Biochemist: A tyrosine sits beside a second tyrosine on a short strand, with helices nearby. That is our site on D,D-heptose 1,7-bisphosphate phosphatase from Myxococcota, and the binder is a nanobody.

The target sequence is MTPALFLDRDGTLIVDVGYPRDPALVEPIPGAIAALRELQAAYKLVIISNQSGIGRGLITEAEAQAVHERVVSVFDAAGVTFAGAYYCPHAPDASCRCRKPAPGLLLDAAAALGIDLQRSVMVGDKASDLAAGRAAGCGRVIGFNLDDDGDGSERVGTWSALVRCL

The starting nanobody is QVQLVESGGGLVQPRGSLRLSCAASGFISNINHMSWYRQAPGKEREMVSTIIIPTGSTNYSDSVKGRFTISRDNAKNTVYLHMNSLKPEDTAVYYCNAQYFFTSPWGQGTQVTVSS

Modelled complex:
Amino acid sequence: MTPALFLDRDGTLIVDVGYPRDPALVEPIPGAIAALRELQAAYKLVIISNQSGIGRGLITEAEAQAVHERVVSVFDAAGVTFAGAYYCPHAPDASCRCRKPAPGLLLDAAAALGIDLQRSVMVGDKASDLAAGRAAGCGRVIGFNLDDDGDGSERVGTWSALVRCL
Amino acid sequence: QVQLVESGGGLVQPRGSLRLSCAASGFISNINHMSWYRQAPGKEREMVSTIIIPTGSTNYSDSVKGRFTISRDNAKNTVYLHMNSLKPEDTAVYYCNAQYFFTSPWGQGTQVTVSS
């Protein structure tokens, strides 16, 4: 089994535009590509994202899919390959197992891809990302541009800082 | 929607070999990975093998490592499970599964029976 870097998408990998539906607005966060080119030698890269705009009826599955395909295409063209991408489409009140802070997407990825959760890291810009990582049994959780609320979790403000602490 | 059709199951002697096929159709360009699962009577469905479609990287359960090989033919949109050194314990219905964006469609399954 191998370690994974579980990655929130909006606000961590790409600029958060709220309920993304237009692939033309996909813009990598500065430093993400350079960092992931280095990190993918040691980690399987796995996207873990809540896309509640689908369950709320604000974006279609086809629009969300086009944004996903653009994200993968942009990173792949720069030499970064994701081992998987897992999305929760549900509205917040849908009582699903997959919406972060629930760990379901991380657990599904670990089972299917042979991931060692104890050696894995969850990175995200929201408290729910860190909570999902803890609930899945990730060895580390790291807040990216996330205010410290006194929970003792690691925090970074840049992708270069993230690389240094891994 | 992604649709999956398994084939290649049957009756085989112990230590024999069999090749399963899973043909995918529909929006297959968005599949993250495809997997084989199996379910023996009275048991829970268990993962057997996974292939990551973009990279070709593979993963196997411990019970089949060294005996089974998962492979893909992207031109045919087909994933194979090459099963060697088969044991009676491998008797199960084998299911193909795709991780497709928001859903994980399943095939209808193909029976593999390893006789004594």

How do they meet?

Structural biologist: All structures and binding effects here are computed, and none is measured. Numbering runs sequentially along each chain, without an antibody scheme. The target's strand carries Ala85, Tyr86 and Tyr87. The binder's CDR1 hydrogen-bonds to that strand and to Glu69, CDR2 lies against Ala112 and Leu113, and CDR3 covers Tyr87 and the helix bearing Gln65 and His68. Each variant is compared with the reference, the best design so far.

Biochemist: What happens with Asn30Tyr in CDR1 and Phe101Lys in CDR3?

Structural biologist: The variant ranks far worse. Asn30 hydrogen-bonds to the target's Glu69, and Phe101 rests against Ala64, Gln65, His68 and Tyr87. The variant has no reliable placement, so neither substitution can be singled out.

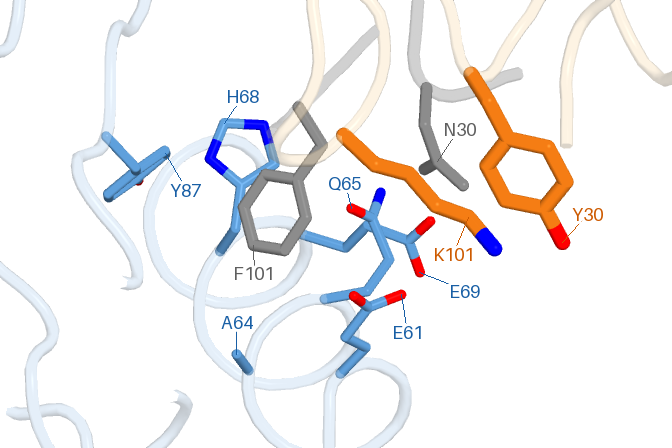
Asn30Tyr and Phe101Lys near the target's Gln65, His68, Glu69 and Tyr87, with old side chains gray, new ones orange and target residues blue. Each close-up shows one of several predicted models, with close polar atoms joined by dashes; the text follows the consensus of the predictions, so the two can differ.

Biochemist: And Phe102Gln, also in CDR3?

Structural biologist: It is predicted to be harmless, with no gain. The ring touches the target's Ile54, Glu61, Ala64, Tyr87 and Pro89. Glutamine keeps Pro89 and hydrogen-bonds to Glu61, which may offset the lost packing. The reference stays.

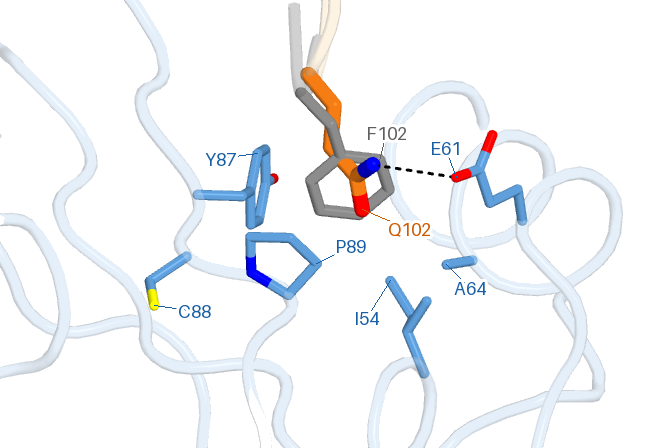
Phe102Gln with the target's Ile54, Glu61, Tyr87 and Pro89.

Biochemist: What about Ser29Pro in CDR1 with Ile52Met in CDR2?

Structural biologist: Predicted affinity is lower. Ser29 only grazes the target's Glu69, while Ile52 sits against Ala83 and Leu113. Proline could constrain the loop and methionine could fit differently, but the variant's position is too uncertain to tell.

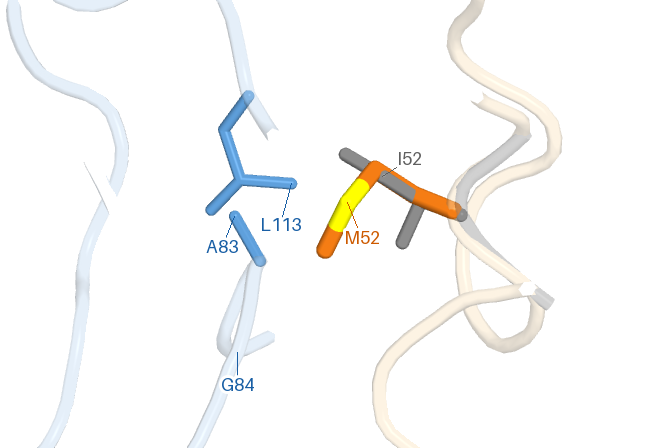
Ile52Met, laid onto the earlier pose, near the target's Ala83 and Leu113.

Biochemist: Suppose CDR1 takes Asn30His and His33Trp.

Structural biologist: The pair is predicted to be very harmful. Asn30 bonds to the target's Glu69, and His33 bonds to Tyr86 while touching Leu113. Tryptophan may be too bulky there, though no trustworthy pose emerges to test that.

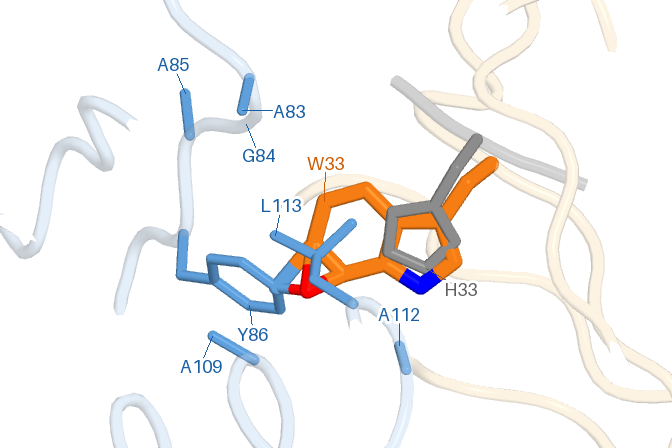
His33Trp among the target's Tyr86, Ala112 and Leu113.

Biochemist: How do Gln99Arg and Phe101Leu fare in CDR3?

Structural biologist: Computed binding goes up, and this becomes the reference. Arg99 keeps glutamine's contact with the target's Tyr86, adding a hydrogen bond to the Tyr87 backbone and a salt bridge to Asp108. Leu101 retains Gln65, His68 and Tyr87, and its backbone now bonds to that of Tyr87. The pose shifts, costing contacts that include the binder's Asn30 bond to Glu69. Closer pairing with the strand may explain the gain, but the credit belongs to the pair.

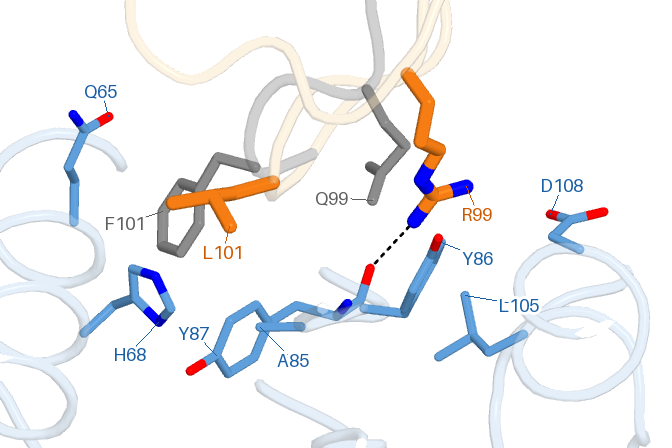
Gln99Arg and Phe101Leu with the target's His68, Tyr86, Tyr87 and Asp108.

Biochemist: Then Pro54Lys in CDR2 with Tyr100Leu in CDR3?

Structural biologist: This ranks better, and both are carried forward. Neither position holds a steady target contact just before or after the change. The binder's Leu101 gains contact with Ala85, while its Asn32 loses a bond to that residue's backbone. The contacts do not really explain the improvement.

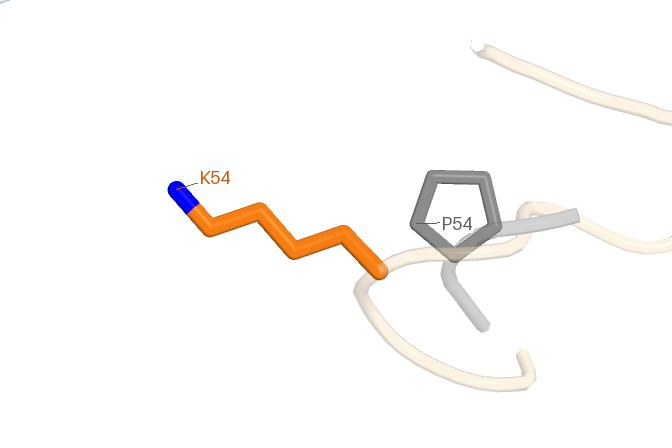
Pro54Lys, with no target residue close enough to be drawn.

Biochemist: What does Ile52Leu do in CDR2?

Structural biologist: Predicted affinity is essentially unchanged, so isoleucine stays. Both isomers merely brush the target's Leu113, so their different branching probably matters little.

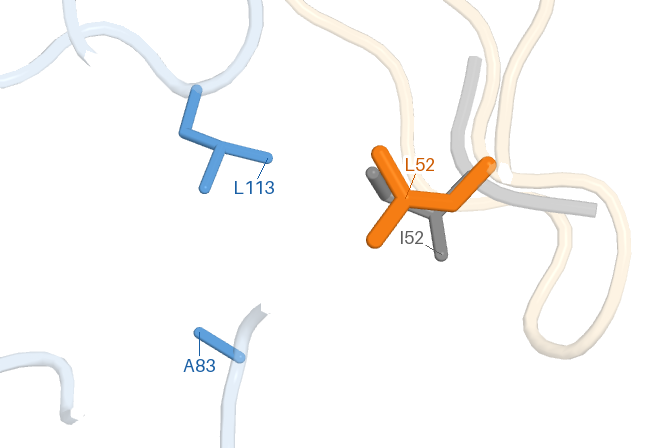
Ile52Leu beside the target's Ala83 and Leu113.

Biochemist: And a polar side chain in CDR3, Leu101Asn?

Structural biologist: It ranks about the same, and leucine remains. Asparagine keeps the backbone bond to the target's Tyr87, drops Ala85, and hydrogen-bonds to Gln65 and His68. Those polar neighbours seem to accept bonding in place of hydrophobic contact.

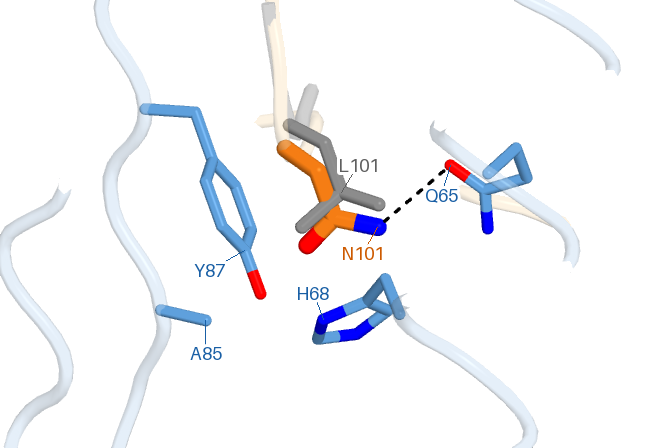
Leu101Asn with the target's Gln65, His68, Ala85 and Tyr87.

Biochemist: What about lengthening an amide in CDR1 with Asn32Gln?

Structural biologist: That is predicted to boost binding, and it joins the reference. Asn32 has no steady contact at this stage, whereas glutamine hydrogen-bonds to the backbone of the target's Ala85. The extra methylene probably supplies the necessary reach.

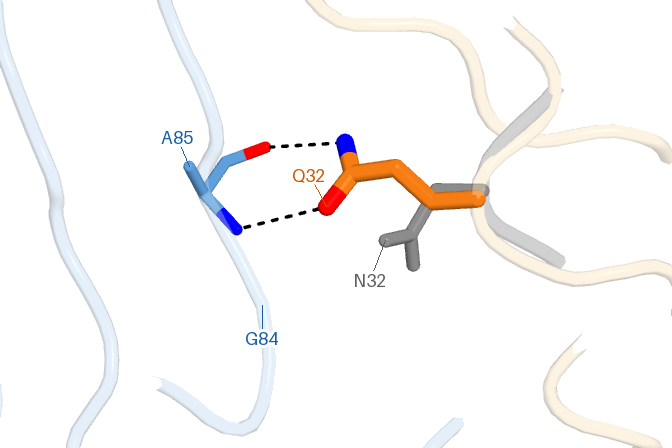
Asn32Gln beside the target's Gly84 and Ala85.

Biochemist: And Asn30Arg in the same loop?

Structural biologist: It is predicted to be helpful, and we keep it. Asparagine hardly reaches the target's Gln65, while arginine lies against it. The binder's Gln32 also settles against Ala85, and its Lys54 forms a salt bridge with Asp76. Arg30 makes no steady salt bridge itself, so the benefit may be partly indirect.

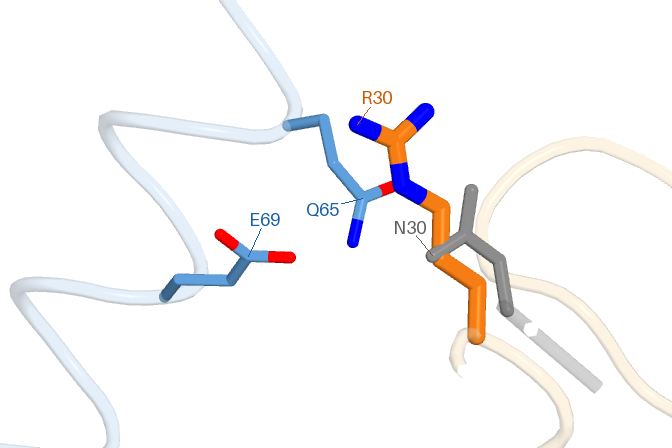
Asn30Arg near the target's Gln65 and Glu69.

Biochemist: How about Ser35Asn, at the end of CDR1, with Leu101Glu?

Structural biologist: Computed binding goes down sharply. Position 35 loses its light touch on the target's Ala112. Glu101 keeps His68 and Tyr87 but loses Gln65 and Ala85. The binder's Thr50 bond to Ala112 and Lys54 bridge to Asp76 also go. A carboxylate may be unwelcome near this acidic helix, but either substitution could be responsible.

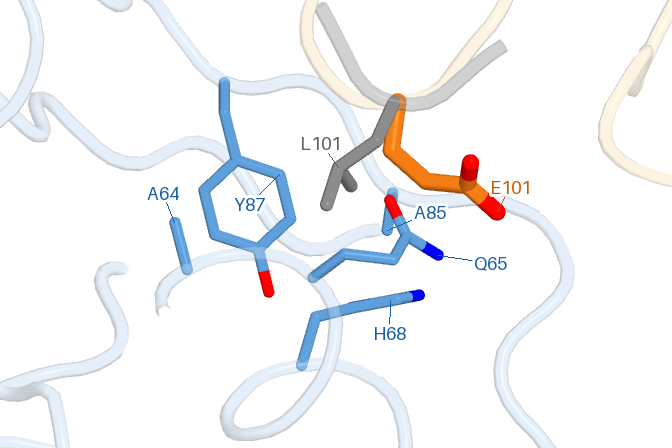
Leu101Glu with the target's Gln65, His68, Ala85 and Tyr87.

Biochemist: And Ser35Phe alone?

Structural biologist: Predicted affinity is much lower. Where serine skims the target's Ala112, the ring reaches Asp108. Some new contacts form nearby, but the binder's Arg30 leaves Gln65 and its Gln32 leaves Ala85. I infer that bulk here levers CDR1 out of place.

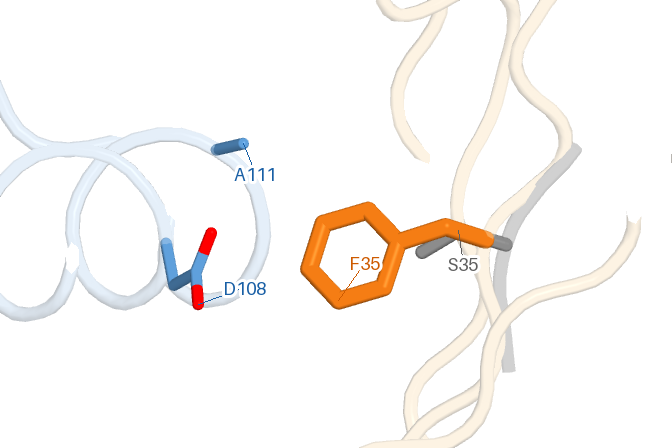
Ser35Phe near the target's Asp108 and Ala111, with the old binder laid onto the new pose.

Biochemist: What does Leu101Val give?

Structural biologist: It ranks worse. Valine preserves His68 and the backbone bond to the target's Tyr87 but loses Gln65 and Ala85, and the binder's Lys54 bridge disappears. Shorter than leucine and unable to hydrogen-bond like asparagine, its side chain seems to have no way to engage Gln65.

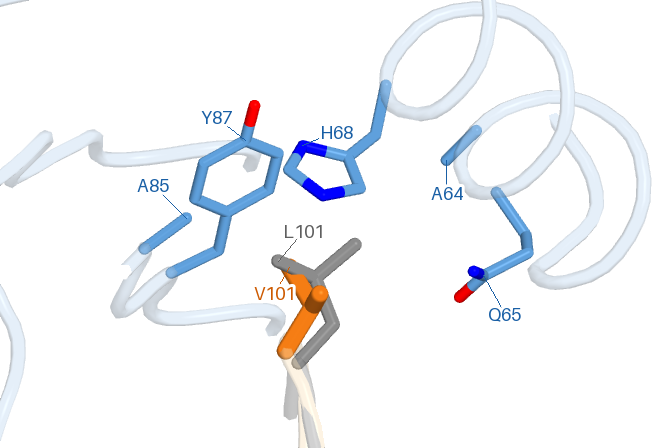
Leu101Val with the target's Gln65, His68, Ala85 and Tyr87.

Biochemist: What if His33Thr in CDR1 comes with Leu100Gly in CDR3?

Structural biologist: Together they are predicted to diminish binding greatly. Threonine loses histidine's hydrogen bond to the target's Tyr86 and only grazes Ala112. Glycine gives up leucine's faint contact with Ala85 and may loosen the loop. The binder's Thr50 and Lys54 lose their polar links too. The blame cannot be divided.

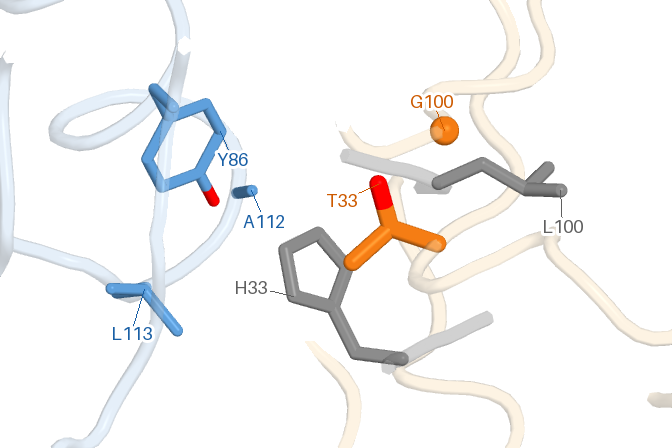
His33Thr and Leu100Gly near the target's Tyr86, Ala112 and Leu113.

Biochemist: And Lys54Asn combined with Leu101Val?

Structural biologist: Computed binding goes down. Asn54 loses the salt bridge to the target's Asp76, and Val101 again misses Gln65 and Ala85. A new bridge from the binder's Arg30 to Glu69 does not rescue it. Valine alone already ranks worse, so this says little about Lys54.

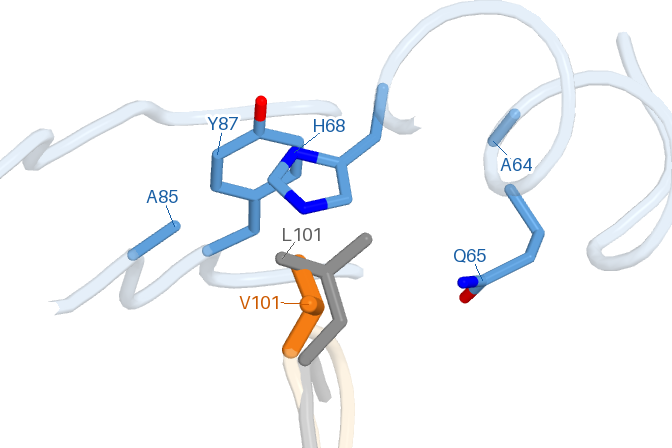
Leu101Val among the target's Ala64, Gln65, His68 and Tyr87.

Biochemist: What about Arg30Tyr with Arg99Pro?

Structural biologist: The variant ranks far worse. Tyr30 keeps arginine's contact with the target's Gln65, but Pro99 loses Tyr86, and the backbone bond between the binder's Leu101 and Tyr87 breaks. Proline plausibly distorts CDR3, although tyrosine at 30 appears only in poorly ranked pairs and cannot be cleared.

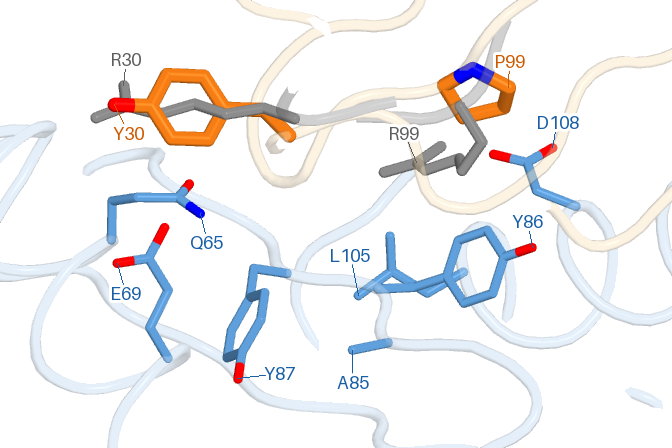
Arg30Tyr and Arg99Pro with the target's Gln65, Tyr86, Tyr87 and Asp108.

Biochemist: And Arg30Gln with Leu101Ser?

Structural biologist: The pair is predicted to be harmless, and the reference stands. Gln30 still lies against the target's Gln65. Ser101 gives up His68 and Ala85 but hydrogen-bonds to Gln65 and keeps the backbone bond to Tyr87. This suggests that 101 can be small if it still engages Gln65, and that 30 need not be charged.

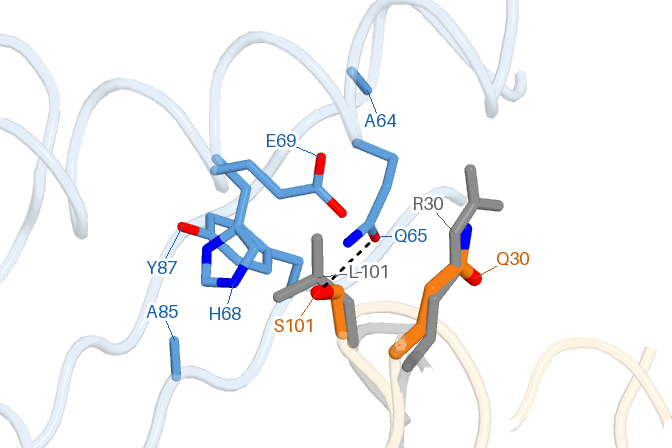
Arg30Gln and Leu101Ser near the target's Gln65, His68 and Tyr87.

Biochemist: How does Phe102Ile compare?

Structural biologist: Computed binding holds about level, so phenylalanine stays. Isoleucine keeps the target's Glu61 and Pro89 while losing Ile54, Ala64 and Tyr87, and the binder's His33 gains Leu113. As with glutamine, the ring's broad contact appears dispensable.

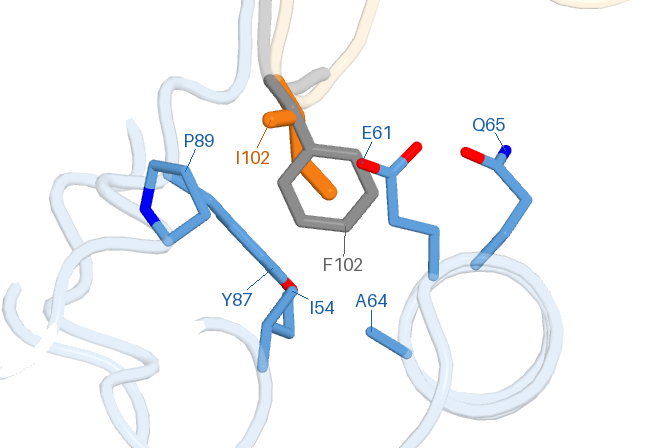
Phe102Ile with the target's Ile54, Glu61, Tyr87 and Pro89.

Biochemist: Which design comes out best overall?

Structural biologist: The one carrying Asn30Arg, Asn32Gln, Pro54Lys, Gln99Arg, Tyr100Leu and Phe101Leu. It ranks far better than the start, and its interface is predicted with confidence.

Its sequence is QVQLVESGGGLVQPRGSLRLSCAASGFISRIQHMSWYRQAPGKEREMVSTIIIKTGSTNYSDSVKGRFTISRDNAKNTVYLHMNSLKPEDTAVYYCNARLLFTSPWGQGTQVTVSS

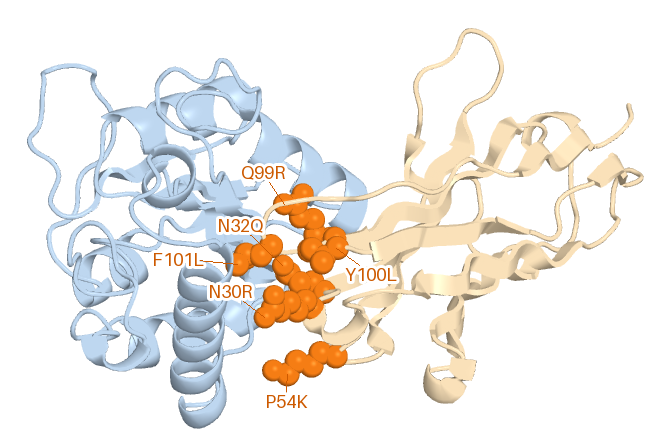
The whole final complex, with the target pale blue, the binder pale orange and side chains that differ from the start as orange spheres.

Biochemist: So what does this target want from a binder?

Structural biologist: The predictions favor a grip along the target's strand. The binder's Gln32 bonds to the Ala85 backbone, His33 bonds to Tyr86, Arg99 lies against Tyr86, and the backbone of 101 pairs with Tyr87. Arg99's bridge to Asp108 does not persist in the final model.

The side chain at 101 seems to need contact with the target's Gln65, through leucine's packing or a small polar group's hydrogen bond. Position 30 suits a long polar residue against that same glutamine, while 102 accepts phenylalanine, isoleucine or glutamine. At the edges, the binder's Lys54 pairs with Asp76, Tyr37 and Thr50 bond to the Ala112 backbone, Met47 touches Ala111, and Asn59 touches Leu113.

The predictions argue most directly against a bulky ring at 35 and valine at 101. Charges at 101, proline at 99, tyrosine at 30, glycine at 100 and replacements for His33 also deserve caution, though they appear only in paired substitutions.